The target is the crossover junction endodeoxyribonuclease RusA from Sphingomonadales.

Target sequence: MTLTFLTLPISTNQLYRVFQNRSILSARGRSNKDAIAWEARAQHRGKPLAGPLAVEISLFWPDRRKHDIDNLKALLDACTGILWDDDGQIADLHTMKEYDKANPRVEMRVWELS

Starting nanobody, numbered sequentially along the chain: QVQLQESGGGLVQPGGSLTLSCAASGYTDSILIMGWFRQAPGKENEGVAAIVGATGRGTYADSVKGRFTISRDNAKDTVYLRMNSLKPEDTAIYYCASLVRTLLTGLSPTYWGQGTQVTVSS

Folding the sequences together gives this model.
């Protein structure tokens, strides 16, 4: 299964904020995750995939700034309940980052491991 | 706070073309994504295409890539789905949907149109 996301995941610093000594989802973080989830829903038919999964992710950033690996958390969390039930199903994860000012995006491939 | 109205559905022969329209009204500046979903009789709802943000770039389900094109007008209030090379498998009720950002909590509800029927009949 191949998906393209035009909404890029935000960093953990932007995803959460502190409220009453707890980490909660920020307004920007919620909007980011909801948009990514919506894009997954628009491309994936049916139930979340079962069993162990392999996931390949290519992040194409619009700038050459440092983009920490924690951006994957927003992406994986947004896909939970749509592509898989629990990200613990991901037994094989490959990720790479690229620069693409003209076409910022996430390319994702997901398949069941036998 | 966003209302969606579809039009352009109908009966068409296999290999034919249709263009669906979805007009948005209300707080349209808060729309994050607009797109199309479809539901065939006895099938689950499935995504078809989406158009994201001010960039106007679109994504497509694999089943429609190369045949369908999503676009929007200059005002960004109307989204179109141009459907070419239609097949009997494309027969469904097509729903326009939008993801909208709310200012209060950052919740992003989805608003749905009423649907428009597309029938591809041999």
């Amino acid at each position: 299964m191949t998906l393209t996301f035009l909404t890029l995941p935000i960093s953990t610093n932007q995803l959460y904020r502190v409220f009453q000594n707890r980490s909660i989802l920020s307004a920007r973080g919620r909007s980011n995750k909801d948009a990514i989830a919506w894009e997954a829903r628009a491309q994936h038919r049916g139930k979340p995939l079962a069993g162990p999964l392999a996931v390949e992710i290519s992040l194409f950033w619009p700038d050459r700034r440092k983009h920490d690996i924690d951006n994957l958390k927003a992406l994986l969390d947004a896909c939970t309940g749509i592509l898989w039930d629990d990200d613990g199903q991901i037994a094989d994860l490959h990720t790479m980052k690229e620069y693409d000012k003209a076409n910022p995006r996430v390319e994702m491939r997901v398949w069941e491991l036998s | 706070q966003v209302q969606l109205q579809e039009s352009g559905g109908g009966l068409v022969q296999p290999g034919g073309s249709l263009t669906l329209s979805c007009a948005a009204s209300g707080y349209t500046d808060s729309i994050l994504i607009m797109g199309w979903f479809r539901q065939a009789p006895g099938k689950e709802n499935e995504g078809v295409a989406a158009i994201v943000g001010a960039t106007g770039r679109g994504t497509y389900a694999d089943s429609v890539k190369g045949r369908f094109t999503i676009s929007r007008d200059n005002a960004k209030d109307t989204v179109y789905l141009r459907m070419n090379s239609l097949k009997p498998e494309d027969t469904a009720i097509y729903y326009c949907a939008s993801l909208v950002r709310t200012l209060l909590t950052g919740l992003s509800p989805t608003y749905w149109g009423q649907g428009t029927q597309v029938t591809v009949s041999s």

All structures and changes in binding described here were predicted by computation, and none was measured.

## Step 1: T55G + L99M + R101V + L107Y

In the nanobody's CDR3, L99 lay against the target's A35 and W38, R101 hydrogen-bonded to target S31, and L107 grazed target R30 and D34. T55, in CDR2, had no lasting contact.

The variant ranked higher and became the template, the design on which later mutations were made. M99 kept the leucine's contacts and also reached target D34. V101 traded the hydrogen bond for packing against S31, Y107 settled against R30, and G55 stayed clear. A closer fit along this target helix may explain the gain, though no single mutation can be credited.

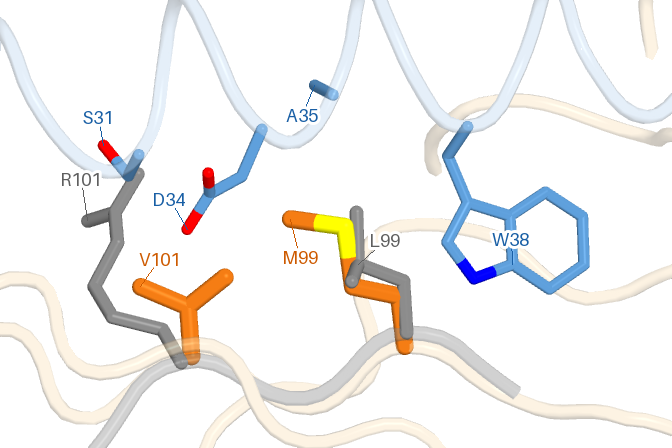
L99M and R101V beside target S31, D34, A35 and W38, with old side chains in gray, new ones in orange and target residues in blue. These views use one predicted model apiece and draw its polar contacts as dashes; some don't hold up in repeat predictions, and the text doesn't count them.

## Step 2: L32F + V52S + Y107F + S108Q

V52 in CDR2 sat against target L6 and E39, while L32 in CDR1 only brushed target A35. In CDR3, Y107 rested on target R30 and S108 hydrogen-bonded to target D34.

Predicted binding was far worse, and the nanobody could no longer be placed reliably. Serine would offer L6 less nonpolar surface, and glutamine may be too long to reproduce the bond to D34.

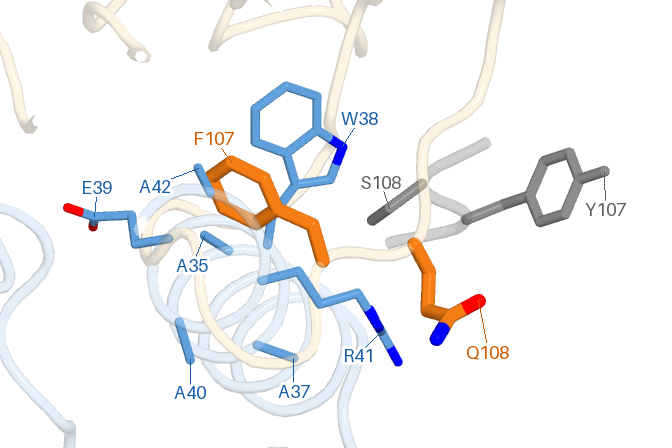
S108Q and Y107F laid onto the template's pose, with target A35, W38, E39, R41 and A42.

## Step 3: R57L + G106L

CDR2's R57 touched target L6 and hydrogen-bonded to both N103 and the backbone of P104. G106, in CDR3, skimmed target A27, R30, S31 and D34.

This pair ranked far lower, with no dependable model of the complex. A leucine side chain cannot make the arginine's hydrogen bonds, and another leucine at 106 could crowd the target helix. Either might have been enough.

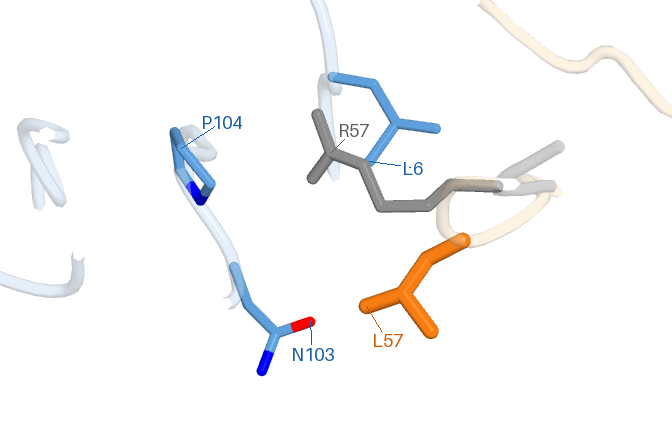
R57L near target L6, N103 and P104.

## Step 4: L32Y + A50P + R57Y + G58A

Along with R57 and its hydrogen bonds, this step replaced A50, a CDR2 residue nestled against target W38. Binder L32 and G58 had only glancing contact with target A35 and L6, respectively.

The mutations were predicted to diminish binding sharply, leaving the binding mode uncertain. Tyrosine is a poor mimic of arginine's flexible, charged side chain, and proline could have distorted the strand facing W38.

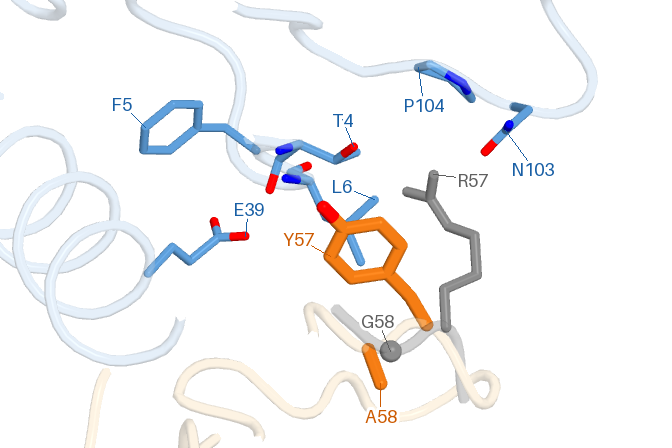
R57Y and G58A overlaid on the template's pose, near target T4, L6, E39, N103 and P104.

## Step 5: I33R

I33, in CDR1, made nonpolar contact with the target's A35 and W38.

On its own, this mutation sent the design far down the ranking, and no convincing complex emerged. The likely reason is that a long, charged side chain suits this hydrophobic patch poorly: burying arginine means stripping away its water, and neither neighbor offers an opposite charge in return.

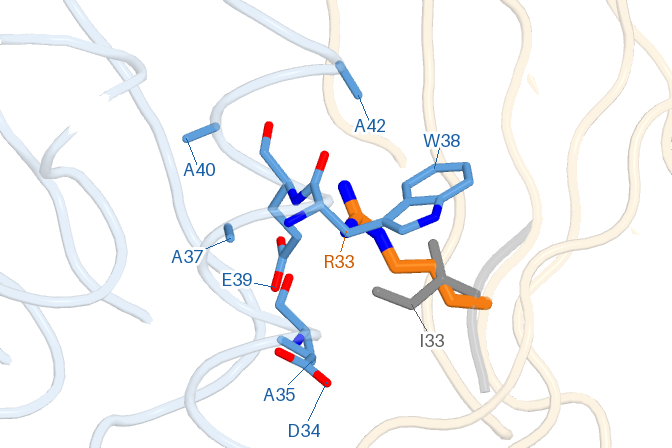
I33R set onto the template's pose, with target D34, A35, W38 and E39.

## Step 6: R57L + G58T + L104N + Y107L

In CDR2, R57 bonded to the target's N103–P104 loop and G58 grazed target L6. In CDR3, L104 lightly touched target A27 and Y107 leaned on target R30.

The variant was predicted to bind much worse, and its position on RusA was unresolved. R57L had now lost with different companions, which cast suspicion on the missing hydrogen bonds without isolating them.

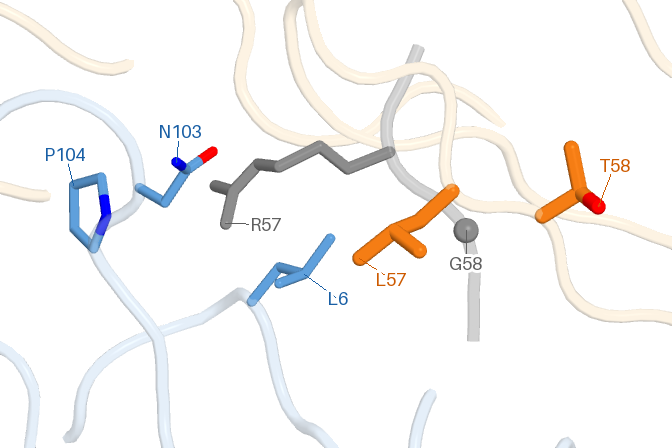
R57L and G58T beside target L6, N103 and P104.

## Step 7: M99Y

M99, carried in CDR3 since step 1, fitted against target D34, A35 and W38.

Tyrosine ranked far lower and gave no trustworthy pose. Both leucine and methionine had been accommodated here, so the space seems to suit an aliphatic side chain that can bend to fit. A rigid ring may simply have had no room beside W38.

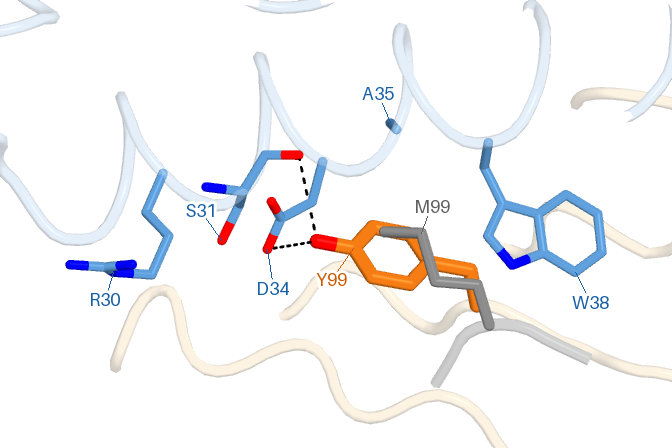
M99Y with target R30, S31, D34, A35 and W38.

## Step 8: T102D

T102 sat in CDR3 and had no persistent contact with the target.

The mutation was predicted to boost binding, and it joined the template. D102 made no stable contact either, so the interface does not explain the gain. Aspartate might influence the loop's shape or its long-range electrostatics, but that is conjecture.

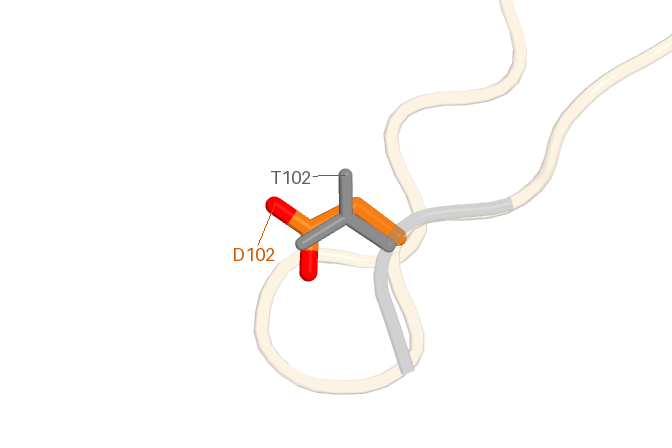
T102D, with no target residue close enough to be drawn.

## Step 9: R57K + T59Q + Y107L + S108D

In CDR2, R57 bonded to target N103 and P104, and T59 lay against target T4, L6 and Q43. In CDR3, Y107 by now only grazed target R30, while S108 kept its hydrogen bond to target D34.

The design fell far below the template, with no reliable placement. Lysine keeps arginine's charge but lacks its broad hydrogen-bonding head. Aspartate at 108 would also put a negative charge next to D34, another plausible cause.

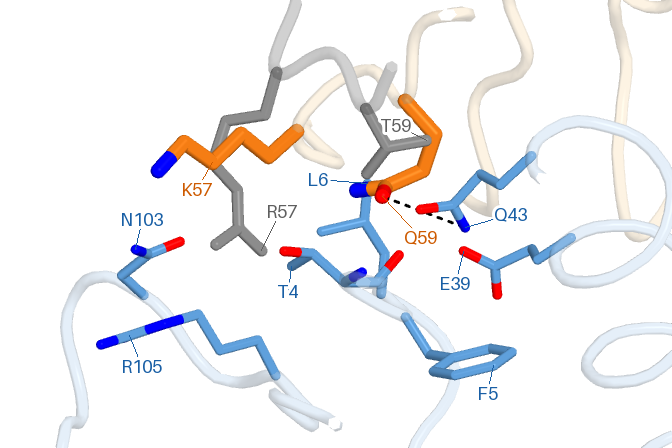
T59Q and R57K among target T4, L6, E39, Q43, N103 and R105.

## Step 10: V52L + M99N + V101R + T110D

CDR2's V52 contacted target L6 and E39. In CDR3, M99 covered target D34, A35 and W38, V101 lightly touched target S31, and T110 both hydrogen-bonded to W38 and rested against it.

Together these were predicted to bind far worse, and the complex was poorly defined. Arginine at 101 had been compatible with the starting interface, making it a weaker suspect. More probably, asparagine and aspartate made the surroundings of W38 too polar, though the larger L52 could have contributed.

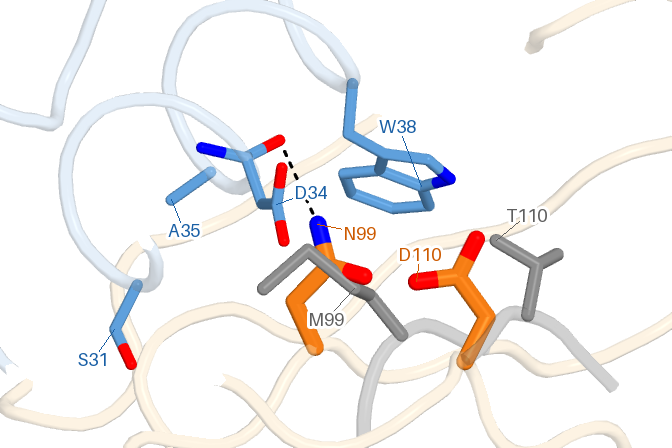
M99N and T110D near target S31, D34, A35 and W38.

## Step 11: G35M + V52Y

The nanobody's G35, in CDR1, just reached target W38, and V52 sat against target L6 and E39.

The ranking dropped steeply, and no credible pose remained. Both mutations added considerable bulk. A glycine's slight contact can be misleading, because the absence of a side chain may be what leaves room for the target.

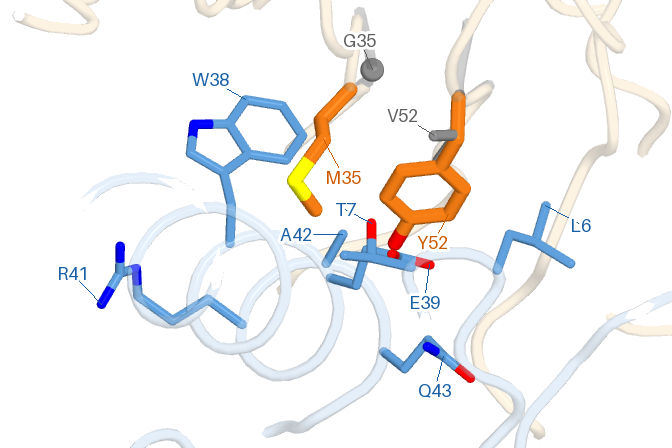
V52Y and G35M laid onto the template's pose, with target L6, W38, E39 and A42.

## Step 12: A54R + T59V

Both positions are in CDR2. A54 had no regular partner on the target, whereas T59 lay against target T4, L6 and Q43.

This variant was predicted to bind better and became the new template. V59 kept the same neighbors, and R54 formed no lasting contact. Valine is nearly threonine's shape, with a methyl in place of the hydroxyl, so it may suit the surface beside L6 better. An indirect effect of R54 cannot be excluded.

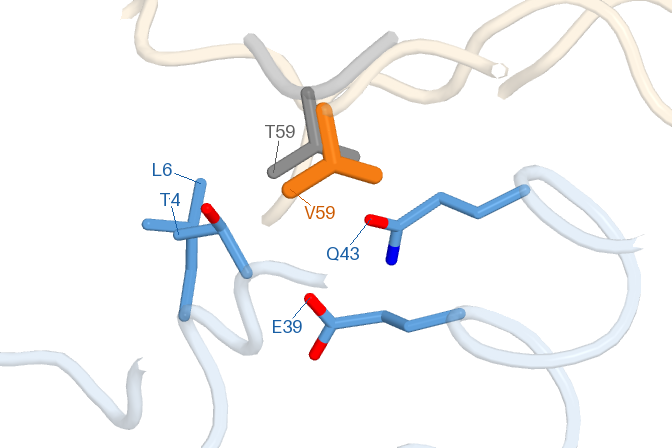
T59V with target T4, L6, E39 and Q43.

## Step 13: V59T + M99N + D102G + T110D

This step restored threonine at 59, against target T4, L6 and Q43, and replaced D102, which lacked a steady partner. It also changed M99 and T110, both in contact with target W38.

The result ranked far lower and could not be positioned with confidence. Earlier templates had carried T59 and held their pose, so that reversal seems an unlikely sole cause. M99N and T110D were shared with step 10, again suggesting that W38 needs its nonpolar cover.

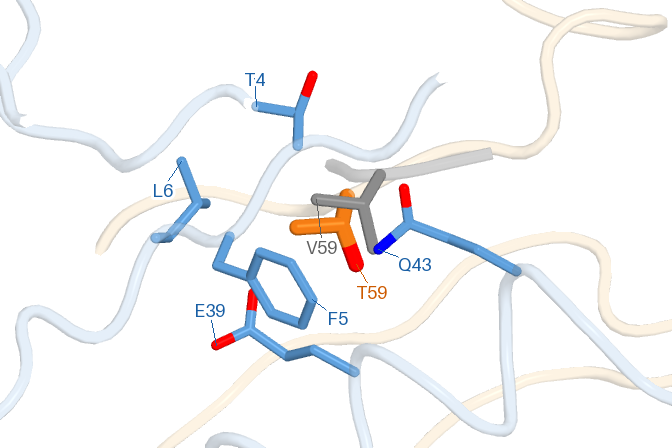
V59T beside target T4, L6, E39 and Q43.

## Step 14: G106R + S108G

In CDR3, G106 passed lightly over target A27, R30, S31 and D34, and S108 hydrogen-bonded to D34.

The pair was predicted to diminish binding greatly, although this time the contacts could still be read. R106 lay against A27, while G108 lost the hydrogen bond and only grazed D34. The new contact apparently did not make up for that loss, and arginine may also have been unwelcome near the target's positive R30.

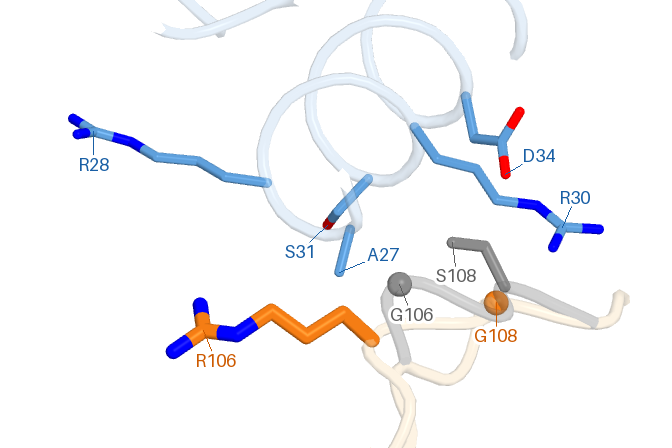
G106R and S108G with target A27, R28, R30, S31 and D34.

## Step 15: I33W + G35L + T105M + G106N

In CDR1, I33 pressed against target A35 and W38, and G35 brushed W38. In CDR3, T105 and G106 made faint contacts around target A27 and R30.

The variant ranked far below the template, with no well-supported arrangement of the complex. Every replacement was larger than the original. Tryptophan and leucine are hydrophobic, but they probably overfilled the space around W38.

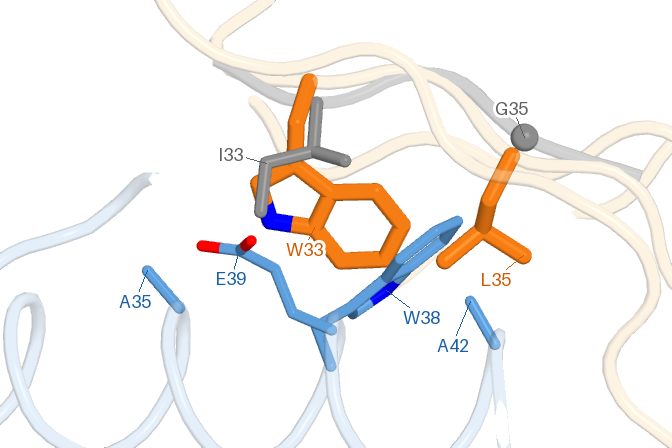
I33W and G35L overlaid on the template's pose, near target A35, W38, E39 and A42.

## Step 16: G35N

Binder G35, with its slight contact to target W38, was changed alone.

Predicted binding was again far worse, and the pose became unreliable. Methionine and leucine had lost here alongside other mutations, and now a smaller, polar residue lost by itself. The simplest reading is that this position has little room for a side chain, whether polar or not.

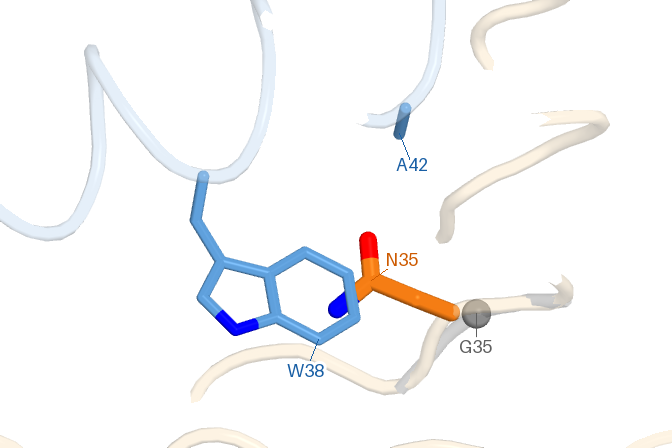
G35N set onto the template's pose, with target W38 and A42.

## What RusA wants from a binder

The best design was the template from step 12, carrying A54R + T55G + T59V + L99M + R101V + T102D + L107Y. It ranked far higher than the starting nanobody and had a confidently predicted interface.

Final sequence: QVQLQESGGGLVQPGGSLTLSCAASGYTDSILIMGWFRQAPGKENEGVAAIVGRGGRGVYADSVKGRFTISRDNAKDTVYLRMNSLKPEDTAIYYCASMVVDLLTGYSPTYWGQGTQVTVSS

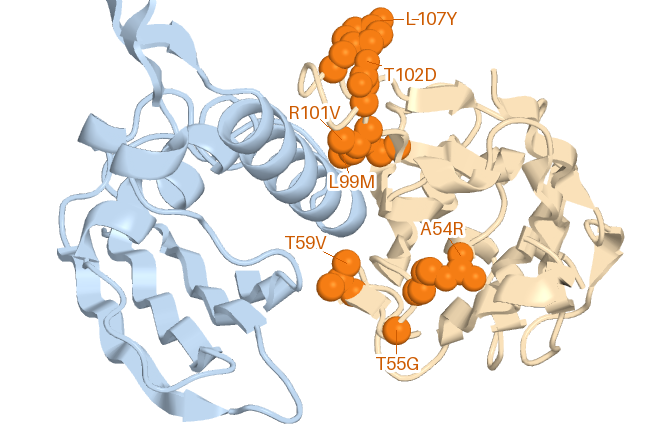
The whole final complex, with the target in pale blue, the nanobody in pale orange and side chains that differ from the start as orange spheres.

The predictions favor a snug, mostly nonpolar pocket for target W38, built from binder I33, F37, A50, A97 and M99, with T110 adding a hydrogen bond and G35 apparently leaving space. Beside target L6, they favor the compact V52 and V59.

Around this core, the preferred polar partners are binder R57 for target N103 and the P104 backbone, and binder S108 for target D34. Every variant replacing either ranked far lower, though always with other mutations present. The framework also takes part in the modelled interface: E46 forms a salt bridge with target R45, V48 makes a backbone hydrogen bond with target A42, and D62 and K65 bond to the backbone of target T2. None of these framework residues was varied.

The clearest things to avoid, each tested alone, are arginine at binder position 33, asparagine at 35 and tyrosine at 99. Combined mutations also argue against replacing V52, enlarging G106, or pairing polar 99 with acidic 110. Overall, the predictions favor keeping the hydrogen bonds of R57 and S108, refining packing with side chains of similar size, and saving new charges for positions outside the contact surface.